# Minibinder substitutions against a bacterial thioredoxin-like fold protein

The target is a bacterial thioredoxin-like fold domain-containing protein.

Target sequence: MSLNIGNDDHVRGSETAPVTVLVYGDYECPYTRALELVIGQLRRRDGDSFRYVYRYFPLREIHPHAEMAAEAAEAVSALAGPDAFWRMHDALFADQYDLEPQDLERQATAAGADGRAYRKAMAARQFAARVERDVQSGTANGVEGTPSIFINDERYHGRRDEGSLREAIASYT

Starting binder sequence: SRERREYRRRRAILALLVSLAKEFGGDVEAMLPDLSRLPDFPDQDRDIFRSVAEHAFRKAGLELTEEDLALLERRYFEDR

Computed backbone of the complex, before any changes:
Amino acid sequence: MSLNIGNDDHVRGSETAPVTVLVYGDYECPYTRALELVIGQLRRRDGDSFRYVYRYFPLREIHPHAEMAAEAAEAVSALAGPDAFWRMHDALFADQYDLEPQDLERQATAAGADGRAYRKAMAARQFAARVERDVQSGTANGVEGTPSIFINDERYHGRRDEGSLREAIASYT
Amino acid sequence: SRERREYRRRRAILALLVSLAKEFGGDVEAMLPDLSRLPDFPDQDRDIFRSVAEHAFRKAGLELTEEDLALLERRYFEDR
């Protein structure tokens, strides 16, 4: 299976790290949020050992705000750059139960996006196609739920605690 | 679907915890007898329950110490 990581993927950490951890996630998924906390711990401890890639996989039939949260994160990326994307990304999971349109706009502007440009992009659904592209790539790689974790193009099915993930990442070096 | 029911359950527990936290002014010990009013939450998802409780207290404008969070979690799951 091939993840086809490209220049417009959202990458955090060293681009030259020997291991890539890629996650398909949902901003309204509590299990994705739990994984994000573990990833944060791993990055603080061993951040040079892997790069982190996040792809959108909103569970549209379950989570009423997940699609628009993903589109909002993409809007922030386009309007304010990669550092703003990651600020927005972290904020969306931190306030995961408050993802109404007004919450999304508040967080987007706090992350650095121009409010008027943000509202225009969101009303036009300007980034729906990018979110759909990520969903289709996940479906093509067998993703059916979130979080789905890949380490160096291999689906990871192990435990998602810090120790287990650290061990799995180390096994690829 | 099971996932949709789980979502609705998380939202219901959040709303009830906000209400209880406001009623008792964030006094977790005072809330404990009323935890039986909460819907069942899967034991394997204790970390998610903790996240819901943290959000509930933040939404209520109240502080939640780690000690009180641990007490709330323990007592909620102990009785189920």

All structures and binding changes here are predicted by a computational model, not measured.

## 1. Ser51 to Asp

Ser51, on the binder's third helix, hydrogen-bonds to target Arg33. With Asp in its place, the model expects binding to rise. The new side chain lies against Arg33 and forms a salt bridge, so charge pairing probably explains the gain. This design becomes the baseline.

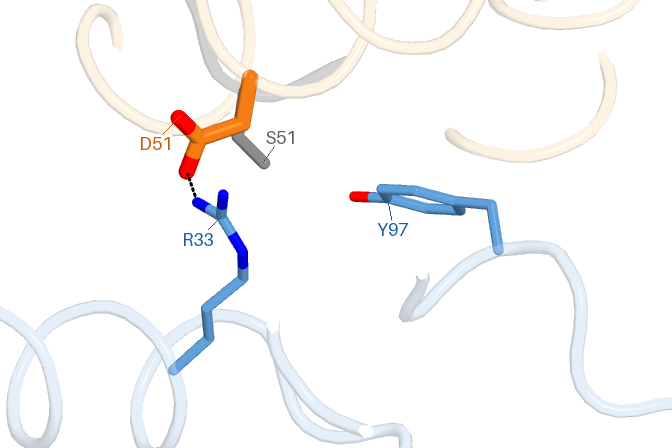
Ser51 to Asp near target Arg33 and Tyr97, with the old side chain gray, the new one orange and target residues blue. These views use one predicted model apiece and draw its polar contacts as dashes; some don't hold up in repeat predictions, and the text doesn't count them.

## 2. Asp51 to Glu

This substitution lengthens the binder acid paired with target Arg33. The predicted affinity with Glu trails that of the baseline. Both salt bridge and packing persist, so the contacts do not explain the loss, though a more flexible side chain may cost more to hold still. Asp51 stays.

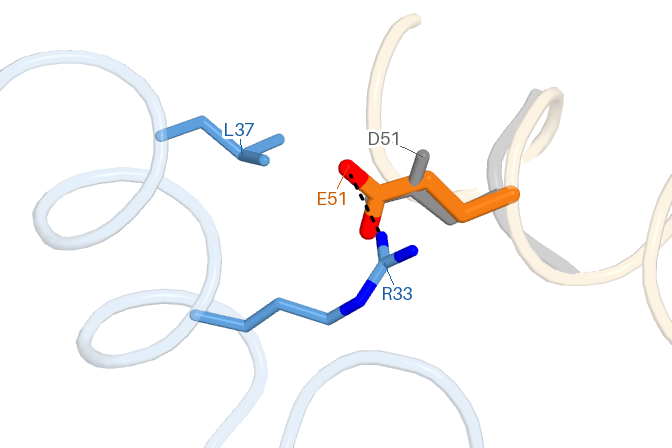
Asp51 to Glu beside target Arg33 and Leu37.

## 3. Tyr7 to Arg, Arg9 to Glu

On the binder's first helix, Tyr7 hydrogen-bonds to target Glu28 and nestles against it, His63 and Pro64. Binder Arg9 has no consistent partner. Introduced into the baseline, the pair produces a large predicted loss in binding, and the model cannot place the binder reliably. Losing the ring is the likelier cause, but this design cannot separate the two substitutions.

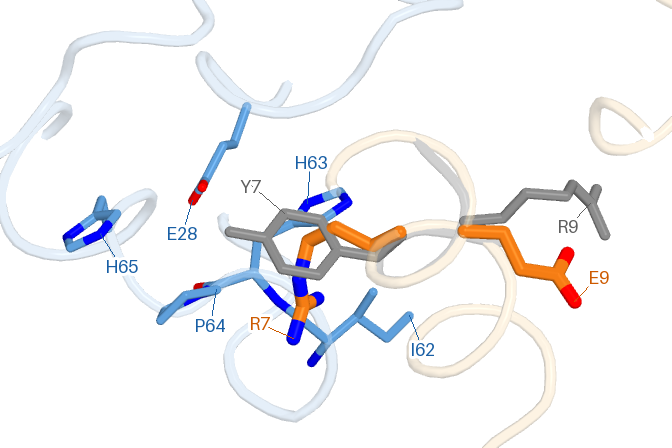
Tyr7 to Arg and Arg9 to Glu, overlaid on the baseline pose, with target Glu28, His63 and Pro64.

## 4. Leu14 to Ser, His55 to Glu, Arg74 to Tyr

Binder Leu14 and His55 both touch target Tyr97, and His55 also meets target Asp95 and hydrogen-bonds to the Ala94 backbone. Binder Arg74 makes no lasting contact. What these substitutions produce in the model is much weaker binding, with no trustworthy pose. Glu55 may be repelled by the target's acidic loop, although its share is unknown.

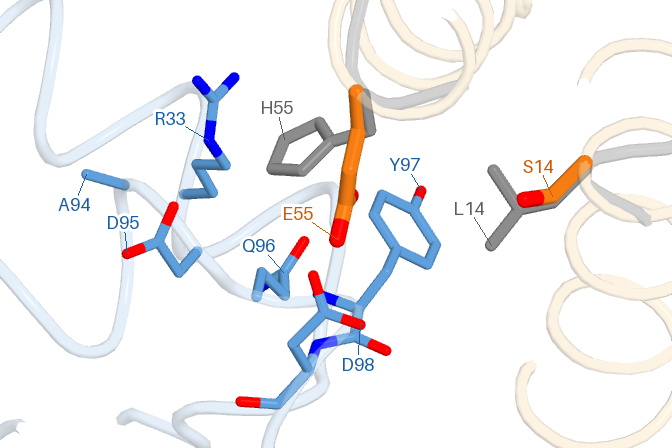
His55 to Glu and Leu14 to Ser, overlaid on the baseline pose, with target Asp95, Tyr97 and Asp98.

## 5. Arg4 to Tyr, Val52 to Asn, His55 to Thr

Binder Arg4 holds target Glu61 through a salt bridge and a backbone hydrogen bond, while binder Val52 and His55 rest on target Tyr97. After these substitutions, the computed affinity is far lower and the binding geometry is uncertain. A lost charge pair and poorer packing around Tyr97 could both contribute.

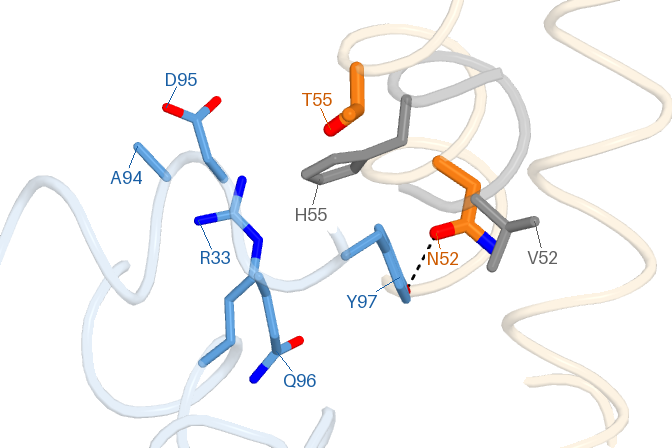
His55 to Thr and Val52 to Asn near target Ala94, Asp95 and Tyr97.

## 6. Glu3 to Ile, Glu6 to Leu, His55 to Gly

Binder Glu3 leans on target Ile62, Glu6 grazes target Tyr31, and His55 sits against the target's Tyr97 loop. One would expect this variant to bind far more weakly than the baseline. No convincing complex emerges. Glycine removes the ring and may loosen the helix. His55 is common to this loss and the previous two, which suggests, without proving, that it matters.

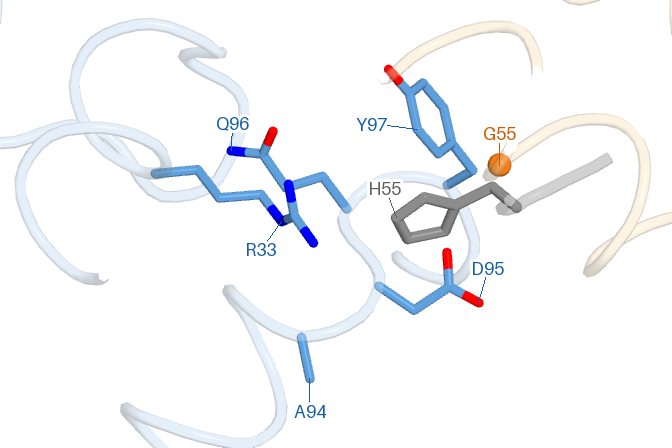
His55 to Gly beside target Ala94, Asp95 and Tyr97.

## 7. Glu3 to Arg

Here the binder residue touching target Ile62 reverses its charge. For this substitution, the model expects binding to hold roughly level. Arg3 touches Ile62 too, so the contact probably relies on the aliphatic stretch both side chains share. The baseline keeps Glu3.

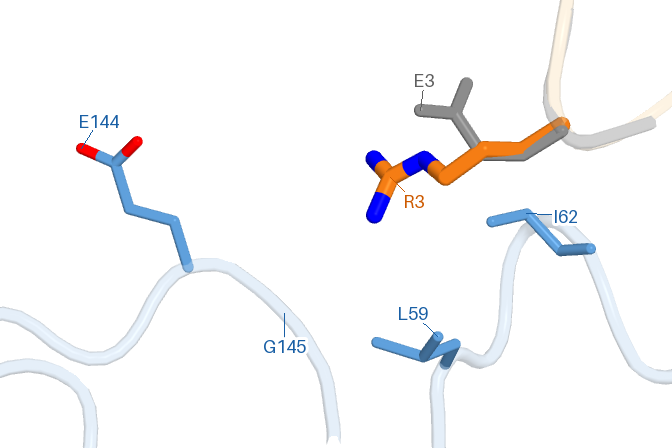
Glu3 to Arg next to target Ile62.

## 8. Asp47 to Phe, Val52 to Ile

On the binder's third helix, Asp47 only brushes target Ala34, and Val52 contacts target Tyr97. The predicted affinity conferred by this pair far exceeds that of the baseline.

Phe47 settles against target Tyr31 and Ala34, while Ile52 stays on Tyr97. Elsewhere, binder Arg10 gains a hydrogen bond to target His63. Binder His55 leaves target Asp95 to touch and hydrogen-bond with Asp98, and both it and binder Arg58 lose their bonds to the target's Ala94 backbone. Burying more nonpolar surface plausibly drives the gain, and both substitutions enter the baseline.

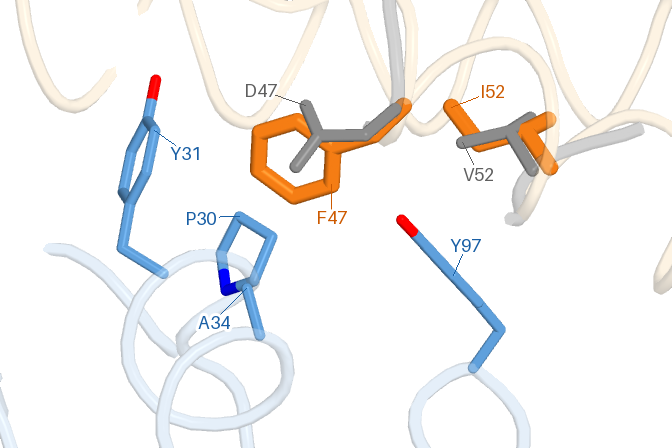
Asp47 to Phe and Val52 to Ile with target Tyr31, Ala34 and Tyr97.

## 9. Arg10 to Asn, Asp45 to Trp, Ile48 to Met

Binder Arg10 contacts target Pro30 and His63. Asp45, in a binder loop, touches and hydrogen-bonds to target Tyr31, and binder Ile48 covers Pro30 and Tyr31. Together, the substitutions produce a steep loss in modelled binding and leave the pose unresolved. All three alter the same patch, so its fit is probably spoiled, but none can be singled out.

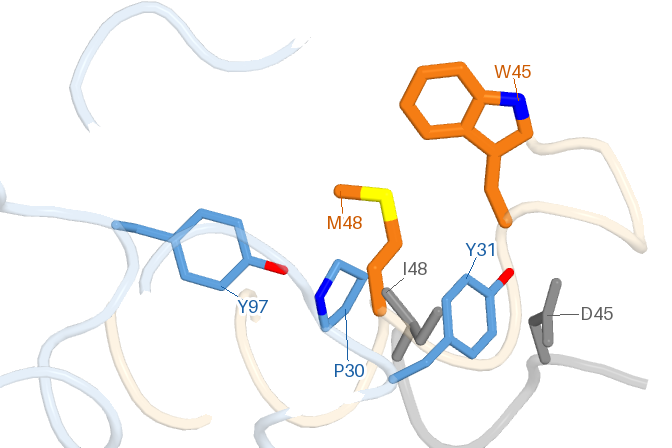
Asp45 to Trp and Ile48 to Met, overlaid on the baseline pose, with target Pro30 and Tyr31.

## 10. Phe47 to Leu

Binder Phe47 spans target Tyr31 and Ala34. What Leu produces here is weaker predicted binding. It makes no stable contact with the target, which suggests that hydrophobicity alone is insufficient and that the ring's reach and flat face matter. Phe47 stays.

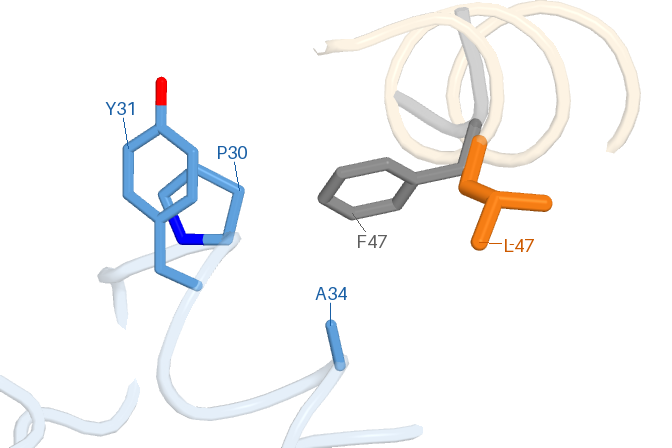
Phe47 to Leu near target Tyr31 and Ala34.

## 11. Tyr7 to Arg

Binder Tyr7, which engages target Glu28, His63 and Pro64, now changes alone. After this substitution, the computed affinity is much lower, and the binder finds no dependable placement. Arginine could in principle pair with Glu28, but apparently cannot replace a rigid ring that both packs and hydrogen-bonds. This substitution could by itself account for the loss in design 3.

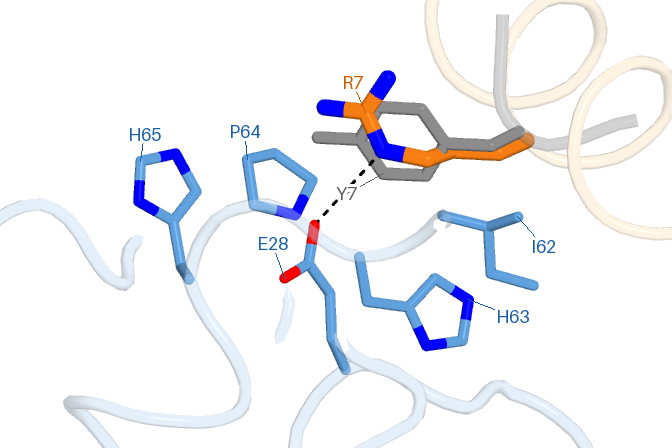
Tyr7 to Arg among target Glu28, His63 and Pro64.

## 12. Phe47 to Pro, Ile48 to Thr, Ile52 to Phe

Binder Phe47 and Ile48 together cover target Pro30, Tyr31 and Ala34, while Ile52 meets target Tyr97. One would expect this variant to bind much more weakly than the baseline. Pro47 scarcely reaches Pro30 and Thr48 has no persistent contact, although Phe52 still touches Tyr97. Binder Asp45 and His55 also stop packing against target Tyr31 and Asp98, respectively. Lost hydrophobic cover is a likely cause, perhaps compounded by proline in a helix.

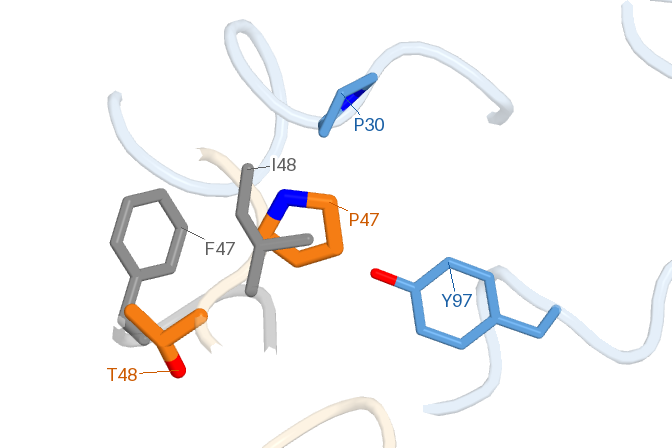
Phe47 to Pro and Ile48 to Thr, with the old binder overlaid on the new pose, near target Pro30 and Tyr97.

## 13. Asp45 to Met

Binder Asp45 lies against target Tyr31 and hydrogen-bonds to it. For Met, the model expects binding to fall. Met45 hardly meets the ring, and that lost contact seems to outweigh the return of binder His55 to target Asp95 and of binder Arg58 to the target's Ala94 backbone. The baseline is unchanged.

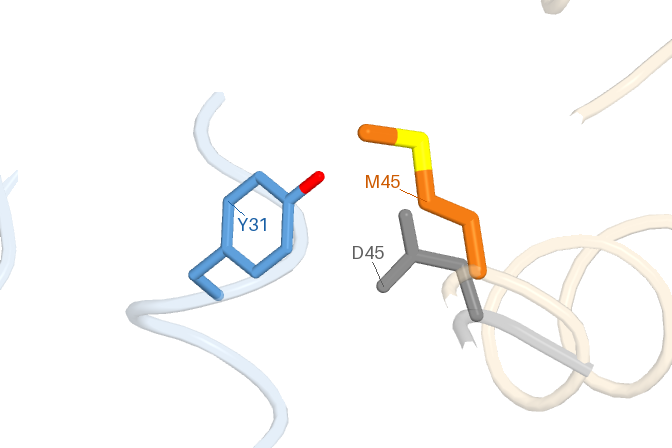
Asp45 to Met beside target Tyr31.

## 14. Leu14 to Val, Asp45 to Ala, Ile52 to Phe

Binder Leu14 and Ile52 both contact target Tyr97, and Asp45 holds target Tyr31. The predicted affinity of this combination falls far short of the baseline's. Without a reliable pose, the contacts offer no explanation, though a poorer fit at either tyrosine is conceivable.

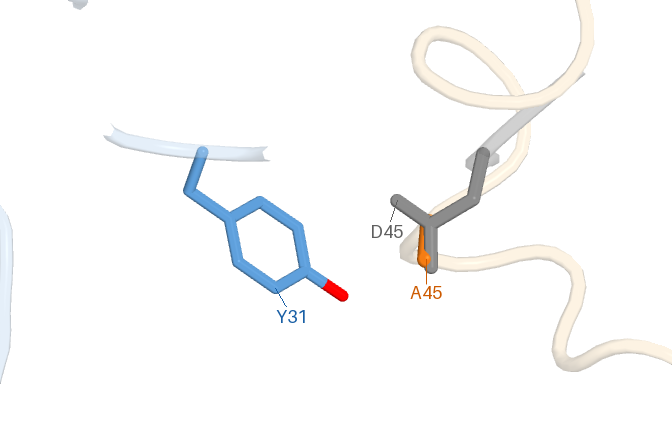
Asp45 to Ala beside target Tyr31.

## 15. Phe47 to Ile, Asp51 to Tyr, His55 to Ile

Along the binder's third helix, Phe47 covers target Tyr31 and Ala34, Asp51 pairs with target Arg33, and His55 engages target Tyr97 and Asp98. Placed in the baseline, these substitutions produce a large loss in predicted binding, with no well-defined complex. Removing two rings and a salt bridge probably undermines much of this helix's grip.

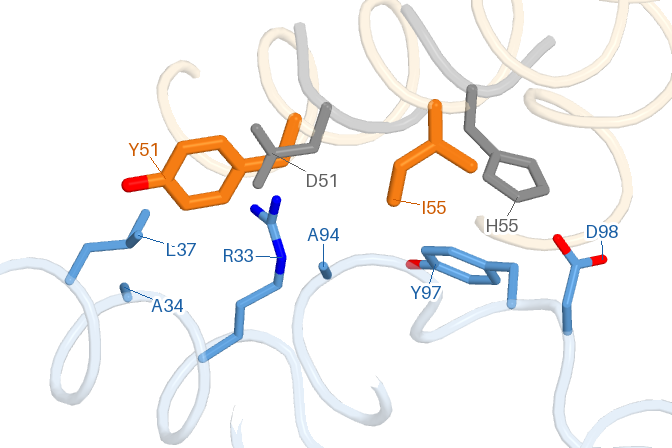
His55 to Ile and Asp51 to Tyr with target Arg33, Tyr97 and Asp98.

## 16. Leu14 to Ala, Asp45 to Pro, Arg58 to Lys

Binder Leu14 touches target Tyr97, Asp45 engages target Tyr31, and Arg58 forms a salt bridge with target Asp95. What these substitutions produce is tighter predicted binding.

Pro45 rests on Tyr31 without a hydrogen bond, and Lys58 keeps the salt bridge. Ala14 only skims Tyr97, but binder Arg11 now packs against that residue. Binder Arg10 loses its hydrogen bond to target His63, and His55 lets go of target Asp98. Proline may stiffen the loop while keeping the packing that methionine lost, though the credit cannot be divided. All three are kept.

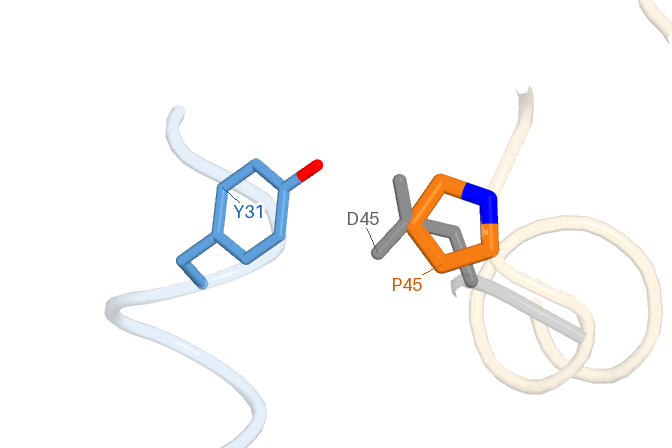
Asp45 to Pro beside target Tyr31.

## The resulting binder and what the target wants

Design 16 is the best overall and is predicted to bind far better than the start. It carries Leu14 to Ala, Asp45 to Pro, Asp47 to Phe, Ser51 to Asp, Val52 to Ile and Arg58 to Lys.

Final binder sequence: SRERREYRRRRAIAALLVSLAKEFGGDVEAMLPDLSRLPDFPDQPRFIFRDIAEHAFKKAGLELTEEDLALLERRYFEDR

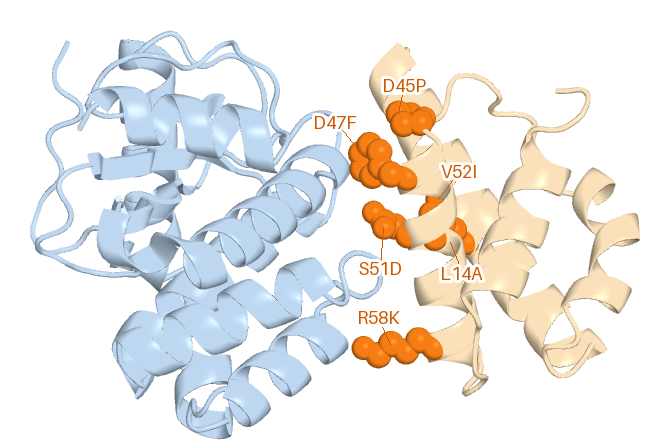
The final complex, with the target pale blue, the binder pale orange and side chains that differ from the start as orange spheres.

The predictions favor a binder that covers target Pro30, Tyr31 and Ala34 with Phe at position 47, Ile at 48 and a loop residue at 45 that stays against Tyr31, such as Pro or Asp. They strongly favor keeping binder Tyr7 against target Glu28, His63 and Pro64. Binder Arg11, Ile52 and His55 surround target Tyr97 in the best design, though none was varied alone.

Around this packing, the model favors complementary charges: Asp at binder position 51 for target Arg33, with basic residues retained at 58 and 59 for target Asp95 and Asp98. Binder position 3 accepts Glu or Arg, and 14 can be as small as Ala, at least in the final combination.

The predictions argue against Arg at 7, Met at 45, Leu at 47 and Glu at 51. Every design replacing His55 also fares much worse, always alongside other substitutions, so keeping it is the cautious choice.